User: The target is the ribonuclease P protein component from Planctomycetota: MPPSGNQRFPAVLHVKRGEDFDRAYAQRRRQDCGGIIVYAARNGLPITRIGLSVSRKVGNAVARNRLKRLLREAFRAVQHALPTGLDLVVVARRHSEWDAERYRAALEQSARALHALIHGTGS

The starting antibody Fv is: VH: QVQLVQSGAEVKKPGASVKVSCKASGYTFTDYIMNWVRQATGQGLEWMGWMNLETGETGYAQKFQGRVTMTRNTSISTAYMELSSLRSEDTAVYYCAREKYDWDNPDSIYLDVWGQGTTVTVSS VL: QSVLTQPPSVSAAPGQKVTISCSGSSSLNDNDFAYWYQQLPGTAPKLLIYSNNKRPSGIPDRFSGSKSGTSATLGITGLQTGDEADYYCGTTDISDNHAAVFGGGTKLTVL

In silico complex, binder last:
Amino acid sequence: MPPSGNQRFPAVLHVKRGEDFDRAYAQRRRQDCGGIIVYAARNGLPITRIGLSVSRKVGNAVARNRLKRLLREAFRAVQHALPTGLDLVVVARRHSEWDAERYRAALEQSARALHALIHGTGS
Amino acid sequence: QVQLVQSGAEVKKPGASVKVSCKASGYTFTDYIMNWVRQATGQGLEWMGWMNLETGETGYAQKFQGRVTMTRNTSISTAYMELSSLRSEDTAVYYCAREKYDWDNPDSIYLDVWGQGTTVTVSS
Amino acid sequence: QSVLTQPPSVSAAPGQKVTISCSGSSSLNDNDFAYWYQQLPGTAPKLLIYSNNKRPSGIPDRFSGSKSGTSATLGITGLQTGDEADYYCGTTDISDNHAAVFGGGTKLTVL
């Protein structure tokens, strides 16, 4: 579906704040990875999208924008390996910055676990 | 304009059941958890439970487990709460309320919009 | 099991300031958030404050909230006779099945 090897972050992959964020929360299912928490909901699309919420406790606008960039780059790096059909909402708390591999692993593990919980439990 | 509009007042005898409806408008019904809260005359607020309106999953307060059943009809954006084996102490105003999450403050969860309330009177 | 304790009543004259406390040693630790509701006579509760200190759109800034330790406080300045109501604090206990927990309520009388 997405172009092979294309790791760019097109706008269609973004979950914007509003009802889509609230719907991901309403699943009552999350993965707490320490520095980030991942929520998910079905989106009915052949792709998985990501939305980011970086706490003001992380730091000033520069620090928050850097963390958003790191998370987007991690998502691009793993997006083709993730289950499809999810809206992922990632909430970032204050934490010591991770390396890129750790963010990628957290996203992948969380997406797989949440996909199993949302689809594998039925209804 | 987000609104929750509830069914009208009910008078019931002990041992009966009551089913209160809550119709949502102005937002996507299945995107939010619905809670039910009751208030006896002159008393405080008492949480009864929540329902995931997309999946049908519920979480009931222990006090009401076995007597409360929450359902919904997504095609008409309506949630229902049924309380069975009614007693006089179940006389109260019953509210539905929409749950919200503050994404700027993780784990901050609150009820932002309330229905007008449904008075249920249980008398012999 | 969470308990939120409020004074049963407070009173003040029009134009004055009042505060209403909400204490919950196990319910309002550092990771918990407080919210506040106003209930005018004969009406449904209305959200005044969420996330300790945030106001929904349409709530005037003379209503304020704060949280310190295991205690939350609602402040009301410039009291008006229309502020006469019951005020409830609340929190959500995620570890107890996302239960909404409410204080017993405080009746505000404007004299």
């Amino acid at each position: 579906m997405p172009p092979s090897g294309n790791q760019r972050f097109p706008a269609v992959l973004h979950v914007k704040r509003g009802e889509d964020f609230d719907r991901a929360y309403a699943q009552r299912r999350r993965q707490d990875c320490g520095g980030i928490i991942v929520y998910a909901a079905r989106n009915g699309l052949p792709i998985t999208r990501i939305g980011l919420s970086v706490s003001r406790k992380v730091g000033n606008a520069v620090a928050r924008n850097r963390l958003k960039r790191l998370l987007r780059e991690a998502f691009r790096a793993v997006q083709h390996a993730l289950p499809t059909g999810l809206d992922l909402v990632v909430v970032a708390r204050r934490h010591s910055e991770w390396d890129a591999e750790r963010y990628r692993a957290a996203l992948e593990q969380s997406a797989r676990a949440l996909h199993a919980l949302i689809h594998g439990t039925g209804s | 304009q987000v609104q929750l509009v509830q069914s009208g007042a009910e008078v019931k005898k002990p041992g009966a059941s009551v089913k209160v409806s809550c119709k949502a408008s102005g937002y996507t019904f299945t995107d939010y958890i619905m809670n039910w809260v009751r208030q006896a005359t002159g008393q405080g607020l008492e949480w009864m439970g929540w329902m995931n309106l997309e999946t049908g999953e519920t979480g009931y307060a222990q006090k009401f487990q076995g007597r409360v059943t929450m359902t919904r009809n997504t095609s008409i954006s309506t949630a229902y709460m049924e309380l069975s084996s009614l007693r006089s102490e179940d006389t109260a105003v019953y509210y539905c309320a929409r749950e919200k999450y503050d994404w700027d403050n993780p784990d901050s969860i609150y009820l932002d919009v309330w229905g007008q309330g449904t008075t249920v009177t249980v008398s012999s | 099991q969470s308990v939120l304790t409020q004074p049963p009543s407070v009173s003040a004259a029009p134009g004055q300031k009042v505060t209403i406390s909400c204490s919950g040693s196990s319910s309002l630790n550092d990771n918990d958030f407080a919210y506040w509701y106003q209930q005018l006579p004969g009406t449904a509760p209305k959200l005044l404050i969420y996330s300790n200190n945030k106001r929904p759109s349409g709530i005037p800034d003379r209503f304020s909230g704060s949280k310190s330790g295991t205690s939350a406080t609602l402040g009301i300045t410039g009291l008006q006779t229309g502020d006469e109501a019951d005020y409830y604090c609340g929190t959500t206990d995620i570890s107890d099945n996302h239960a909404a927990v409410f204080g017993g309520g405080t009746k505000l009388t404007v004299l």

Where does it sit on the target?

Expert: It covers a helical stretch including F21, D22, R23 and Y25, the nearby R28 and R30, and a strand surface bearing Y39, S53 and V91. Binder residues carry HC or LC, for heavy or light chain, and unprefixed residues belong to the target. Numbering is sequential along each chain. All structures and outcomes are computed predictions, with no experiment behind them.

User: What does HC W103Y do in CDR-H3?

Expert: It ranks far better and becomes the running best. The tryptophan lies against F21, Y25, Y39, S53, V89 and V91 and hydrogen-bonds to D22. Tyrosine keeps the F21 contact and the backbone hydrogen bond to S53, and its backbone also bonds to Y25. Next door, HC D104 gains a bond to S53. The smaller ring may let the loop settle better, despite touching less of the target.

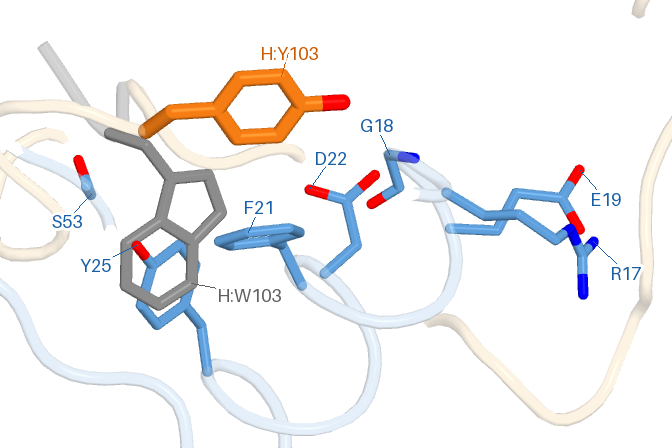
HC W103Y is shown with the old side chain gray, the new one orange, and target residues including F21, Y25 and S53 blue. Throughout, dashed lines are the polar contacts of just the one model drawn; a bond that most other predictions lack is treated as absent in the text.

User: On that background, what about HC E54H with HC D107Y?

Expert: Predicted affinity is far lower. In the running best, HC E54 in CDR-H2 hydrogen-bonds to Q27, and HC D107 in CDR-H3 forms a salt bridge with R30. The mutant cannot be placed reliably, and losing either acid could be responsible.

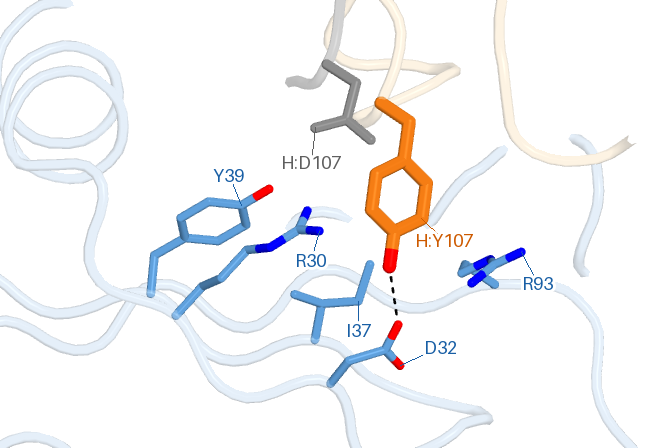
HC D107Y is shown with target R30, Y39 and R93.

User: How does HC Y103G with LC H98N fare?

Expert: It ranks far worse. Glycine removes the ring resting on F21, while asparagine replaces the CDR-L3 histidine lying against R28. No dependable complex emerges, so lost packing and a floppier CDR-H3 are only plausible causes.

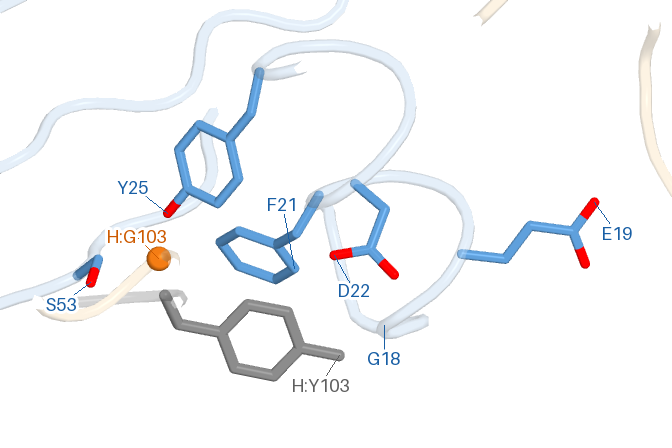
HC Y103G appears beside target F21, Y25 and S53.

User: And HC D31K with HC K100H?

Expert: The pair is expected to hurt badly. It removes the salt bridges from HC D31 in CDR-H1 to R23 and from HC K100 in CDR-H3 to D22. The new contacts are uncertain, but disrupted charge pairing along the helix is a reasonable guess.

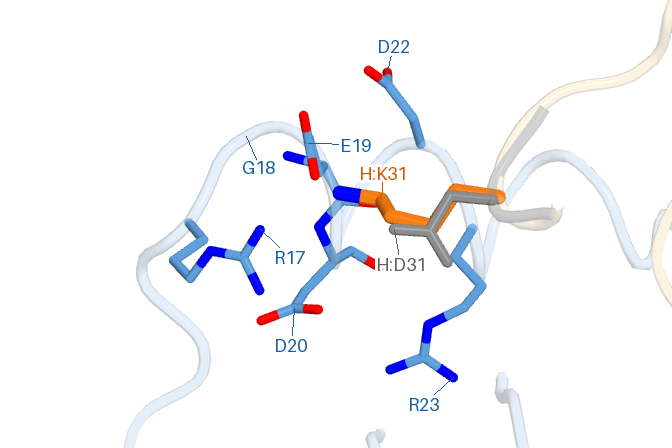
HC D31K is laid onto the earlier design's pose near target E19, D20 and R23.

User: What happens with HC W50Y in CDR-H2?

Expert: This mutant is predicted to bind far worse. The tryptophan lies against R28, and with tyrosine the binder has no well-defined position. Arginine's flat, charged end stacks well on broad aromatic rings, so tyrosine may offer too little surface.

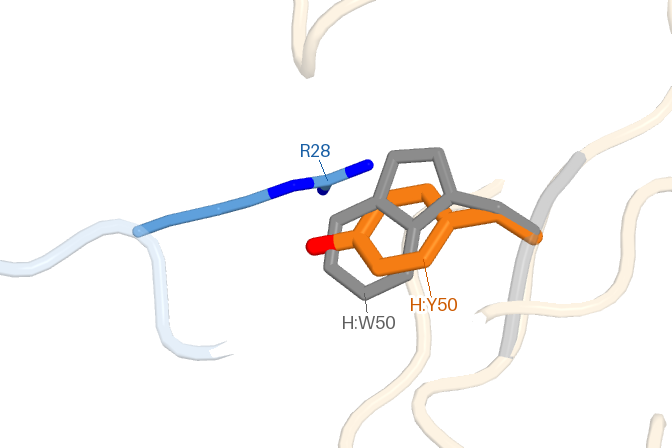
HC W50Y is overlaid on the earlier design's pose beside target R28.

User: What about HC D104T with HC N105R in CDR-H3?

Expert: That is far inferior by the score. HC D104 hydrogen-bonds to S53 and rests on S55, while HC N105 only grazes K57. The mutant's placement is unreliable. Removing an acid and adding arginine near a target lysine may create repulsion, though neither mutation is tested alone.

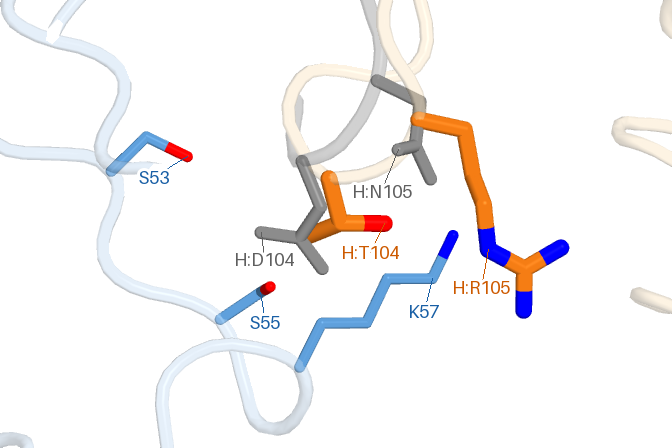
HC D104T and HC N105R are laid onto the earlier design's pose near target S53, S55 and K57.

User: And HC D107G by itself?

Expert: It ranks far worse. Glycine cannot form the salt bridge with R30, and no convincing complex is predicted. This isolates the aspartate as important, probably for its charge, although added loop flexibility could contribute.

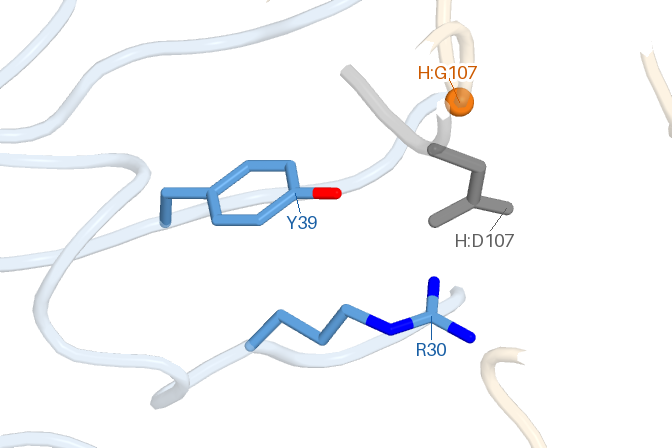
HC D107G is drawn with target R30 and Y39.

User: How about HC D31R with HC I33Y in CDR-H1?

Expert: Predicted affinity drops sharply. HC D31 pairs with R23, and HC I33 nestles against A26 and R28. Arginine might repel R23 and tyrosine might crowd the helix, but the modelled arrangement is too uncertain to tell.

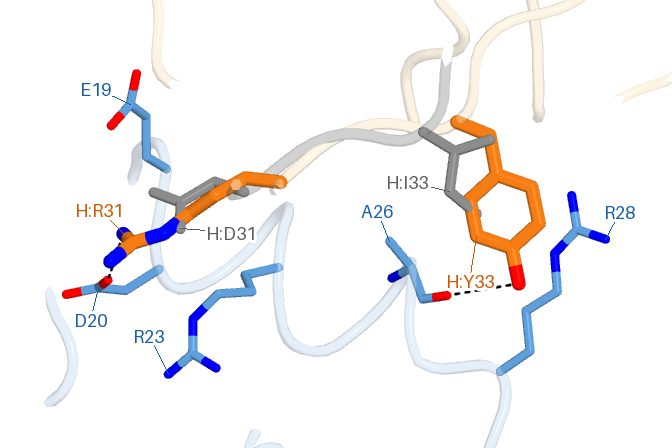
HC D31R and HC I33Y appear with target R23, A26 and R28.

User: What does HC E54H do when paired with HC T55S?

Expert: The ranking is about the same, so the running best still carries only HC W103Y. The hydrogen bond from HC E54 to Q27 goes, as does the faint touch of HC T55 on Q27, and neither replacement holds a steady contact. Elsewhere, HC Y103 and HC D104 engage R17, which may compensate. This tolerance points to HC D107Y as the likelier problem in the earlier pairing with HC E54H.

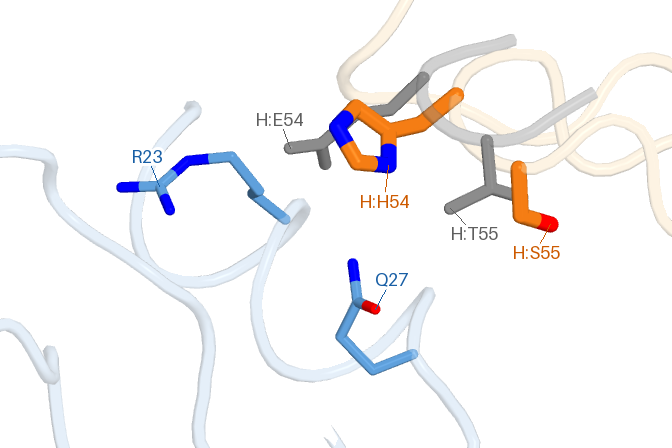
HC E54H and HC T55S are shown near target R23 and Q27.

User: And HC E99Y in CDR-H3?

Expert: It is expected to hurt greatly. The glutamate forms a salt bridge with R28, and the mutant cannot be positioned with confidence. R28 already has rings beside it and seems to need a countercharge here.

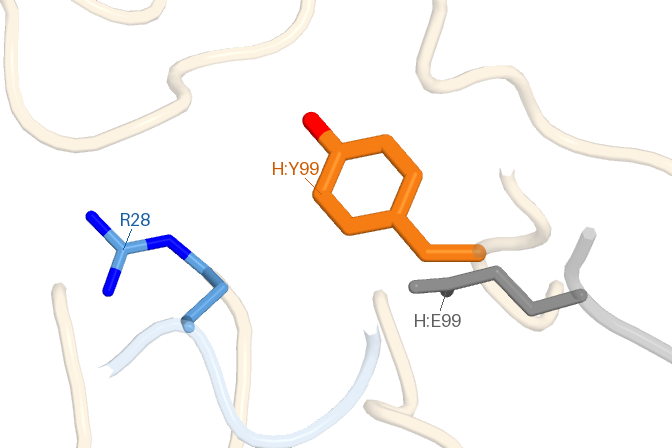
HC E99Y is drawn beside target R28.

User: What about HC D31Y with LC H98L?

Expert: This mutant ranks better and becomes the running best. HC D31 pairs with R23 but sits close to the like charges of E19 and D20. Tyrosine instead lies against E19 and R23, plausibly easing that repulsion. LC L98 keeps the histidine's contact with R28, though HC I33 loses its own. HC E54 now forms a salt bridge with R23, and HC Y103 and HC D104 engage R17. Neither mutation can be credited alone.

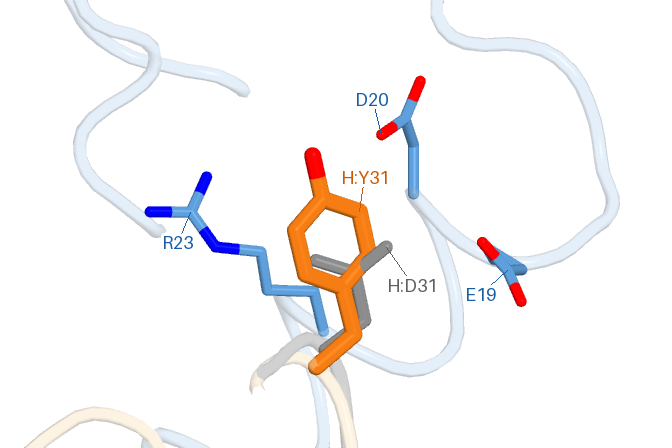
HC D31Y appears with target E19, D20 and R23.

User: From there, how does HC N52Y with HC P106Y do?

Expert: It is predicted to bind far worse. HC N52 only brushes A26 and Q27, whereas tyrosine presses on both and hydrogen-bonds to Q27. HC P106 sits against Y25, Y39 and V91, and its replacement trades Y39 for I37 and R93. Despite the added contacts, hydrogen bonds vanish from HC E54 to Q27, HC Y103 to Y25 and HC D104 to S53. The extra bulk may displace the loops.

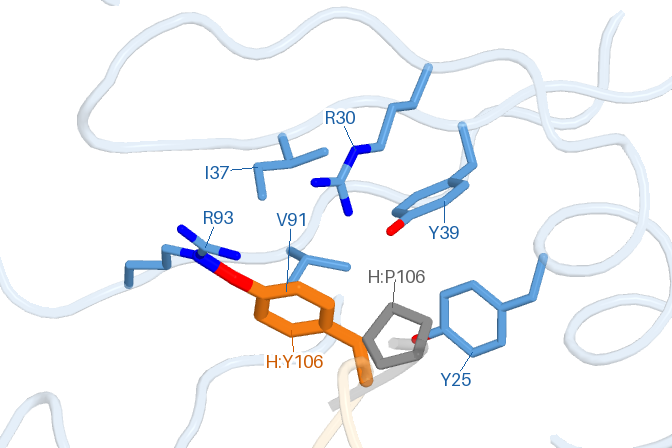
HC P106Y is shown among target Y25, I37, Y39, V91 and R93.

User: And HC Y101P with HC Y103G in CDR-H3?

Expert: The mutant is far inferior by the score. Proline keeps the contact of HC Y101 with Y25 but swaps A26 for D22. Glycine gives up the packing of HC Y103 against R17, G18, F21 and D22, retaining only a backbone bond to S53. HC D104 also loses its hold on R17, S53 and S55, suggesting that this stretch of loop is unseated.

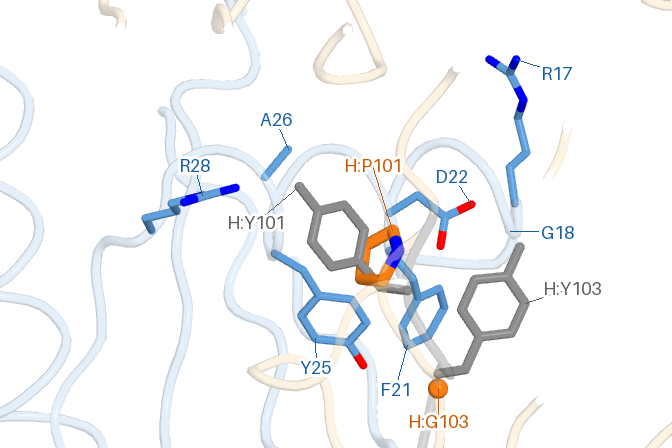
HC Y103G and HC Y101P appear with target R17, F21, D22, Y25 and A26.

User: What happens with HC T28V and HC Y101W?

Expert: Predicted affinity is much lower. HC T28 in CDR-H1 hydrogen-bonds to E19 through both side chain and backbone, while valine merely touches it. Tryptophan keeps Y25 but loses A26, and HC P106 slips off Y25. Either the missing hydroxyl or the larger ring could be the cause.

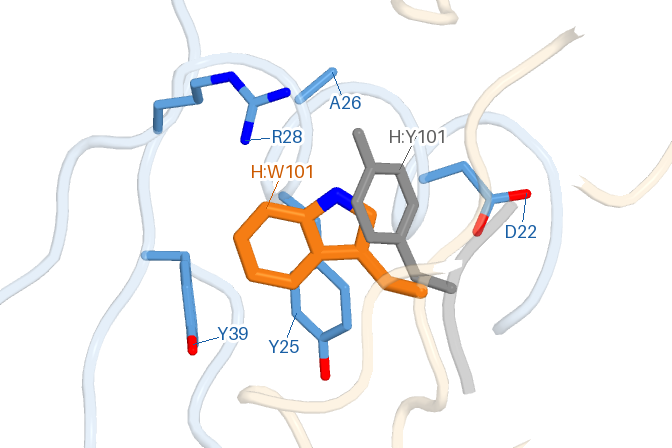
HC Y101W is drawn near target Y25, A26 and Y39.

User: How about HC Y103K alone?

Expert: It ranks worse. Lysine touches F21 and S53 and preserves the backbone bonds to Y25 and S53, but loses the ring's contacts with R17, G18 and D22. The salt bridge from HC D104 to R17 also goes. Its long chain seems a partial substitute for the ring, and its charge may be unwelcome near R17.

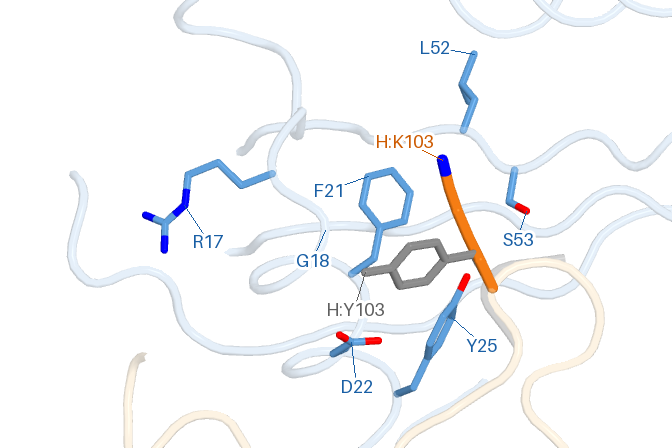
HC Y103K is shown with target R17, F21, D22 and S53.

User: And HC I33L with HC D107R?

Expert: Together they are expected to hurt severely. Leucine reshapes the side chain touching A26, and arginine puts a positive charge where aspartate pairs with R30. There is no trustworthy geometry to inspect, but the result fits the other mutants lacking HC D107.

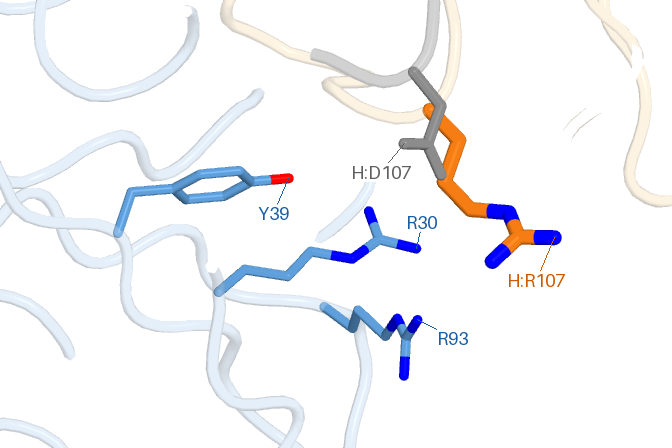
HC D107R appears beside target R30, Y39 and R93.

User: What about HC Y101N with LC L98F?

Expert: This mutant is predicted to bind better and becomes the running best. Asparagine keeps the contact with Y25 while giving up A26, so a ring is apparently dispensable there. Phenylalanine stays against R28, and HC I33 regains its contact with that arginine. An aromatic face may suit R28 better than leucine does, though the effects of the two mutations cannot be separated.

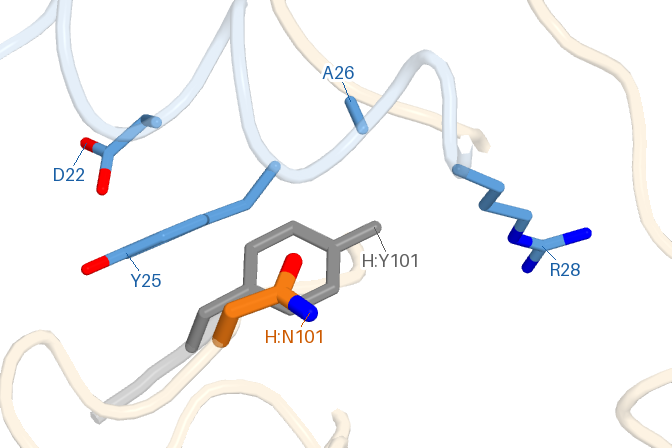
HC Y101N is drawn with target Y25, A26 and R28.

User: Which design is best overall?

Expert: The one carrying HC D31Y, HC Y101N, HC W103Y and LC H98F relative to the start. It ranks far better than the starting design, and its interface is predicted with confidence.

Its sequence is: VH: QVQLVQSGAEVKKPGASVKVSCKASGYTFTYYIMNWVRQATGQGLEWMGWMNLETGETGYAQKFQGRVTMTRNTSISTAYMELSSLRSEDTAVYYCAREKNDYDNPDSIYLDVWGQGTTVTVSS VL: QSVLTQPPSVSAAPGQKVTISCSGSSSLNDNDFAYWYQQLPGTAPKLLIYSNNKRPSGIPDRFSGSKSGTSATLGITGLQTGDEADYYCGTTDISDNFAAVFGGGTKLTVL

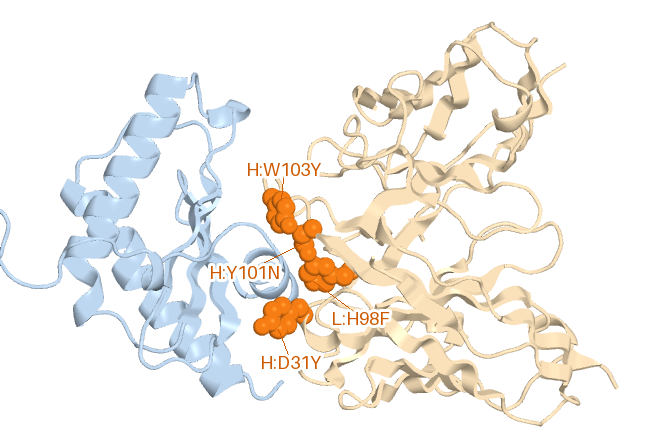
The whole final complex shows the target in pale blue, the binder in pale orange, and side chains that differ from the start as orange spheres.

User: What does this target want from a binder?

Expert: The predictions favor acids facing its arginines. Single mutations support HC E99 against R28 and HC D107 against R30, while the case for HC D104, near R17 and S53, is less direct. They also favor broad aromatic surface around R28, from HC W50 and possibly LC F98. At HC 103, tyrosine does best among the residues tried, with its ring on F21 and its backbone bonded to Y25 and S53.

Paired mutations more tentatively favor a neutral aromatic at HC 31 between E19 and R23, a hydroxyl at HC 28 for E19, lysine at HC 100 for D22, and compact residues at HC 52, HC 101 and HC 106. HC 54 and HC 55 appear more tolerant.

The predictions disfavor removing the CDR-H3 acids, shrinking HC W50, putting glycine at HC 103, placing positive charge near the target's basic residues, and adding bulk that gains contacts at the expense of existing hydrogen bonds.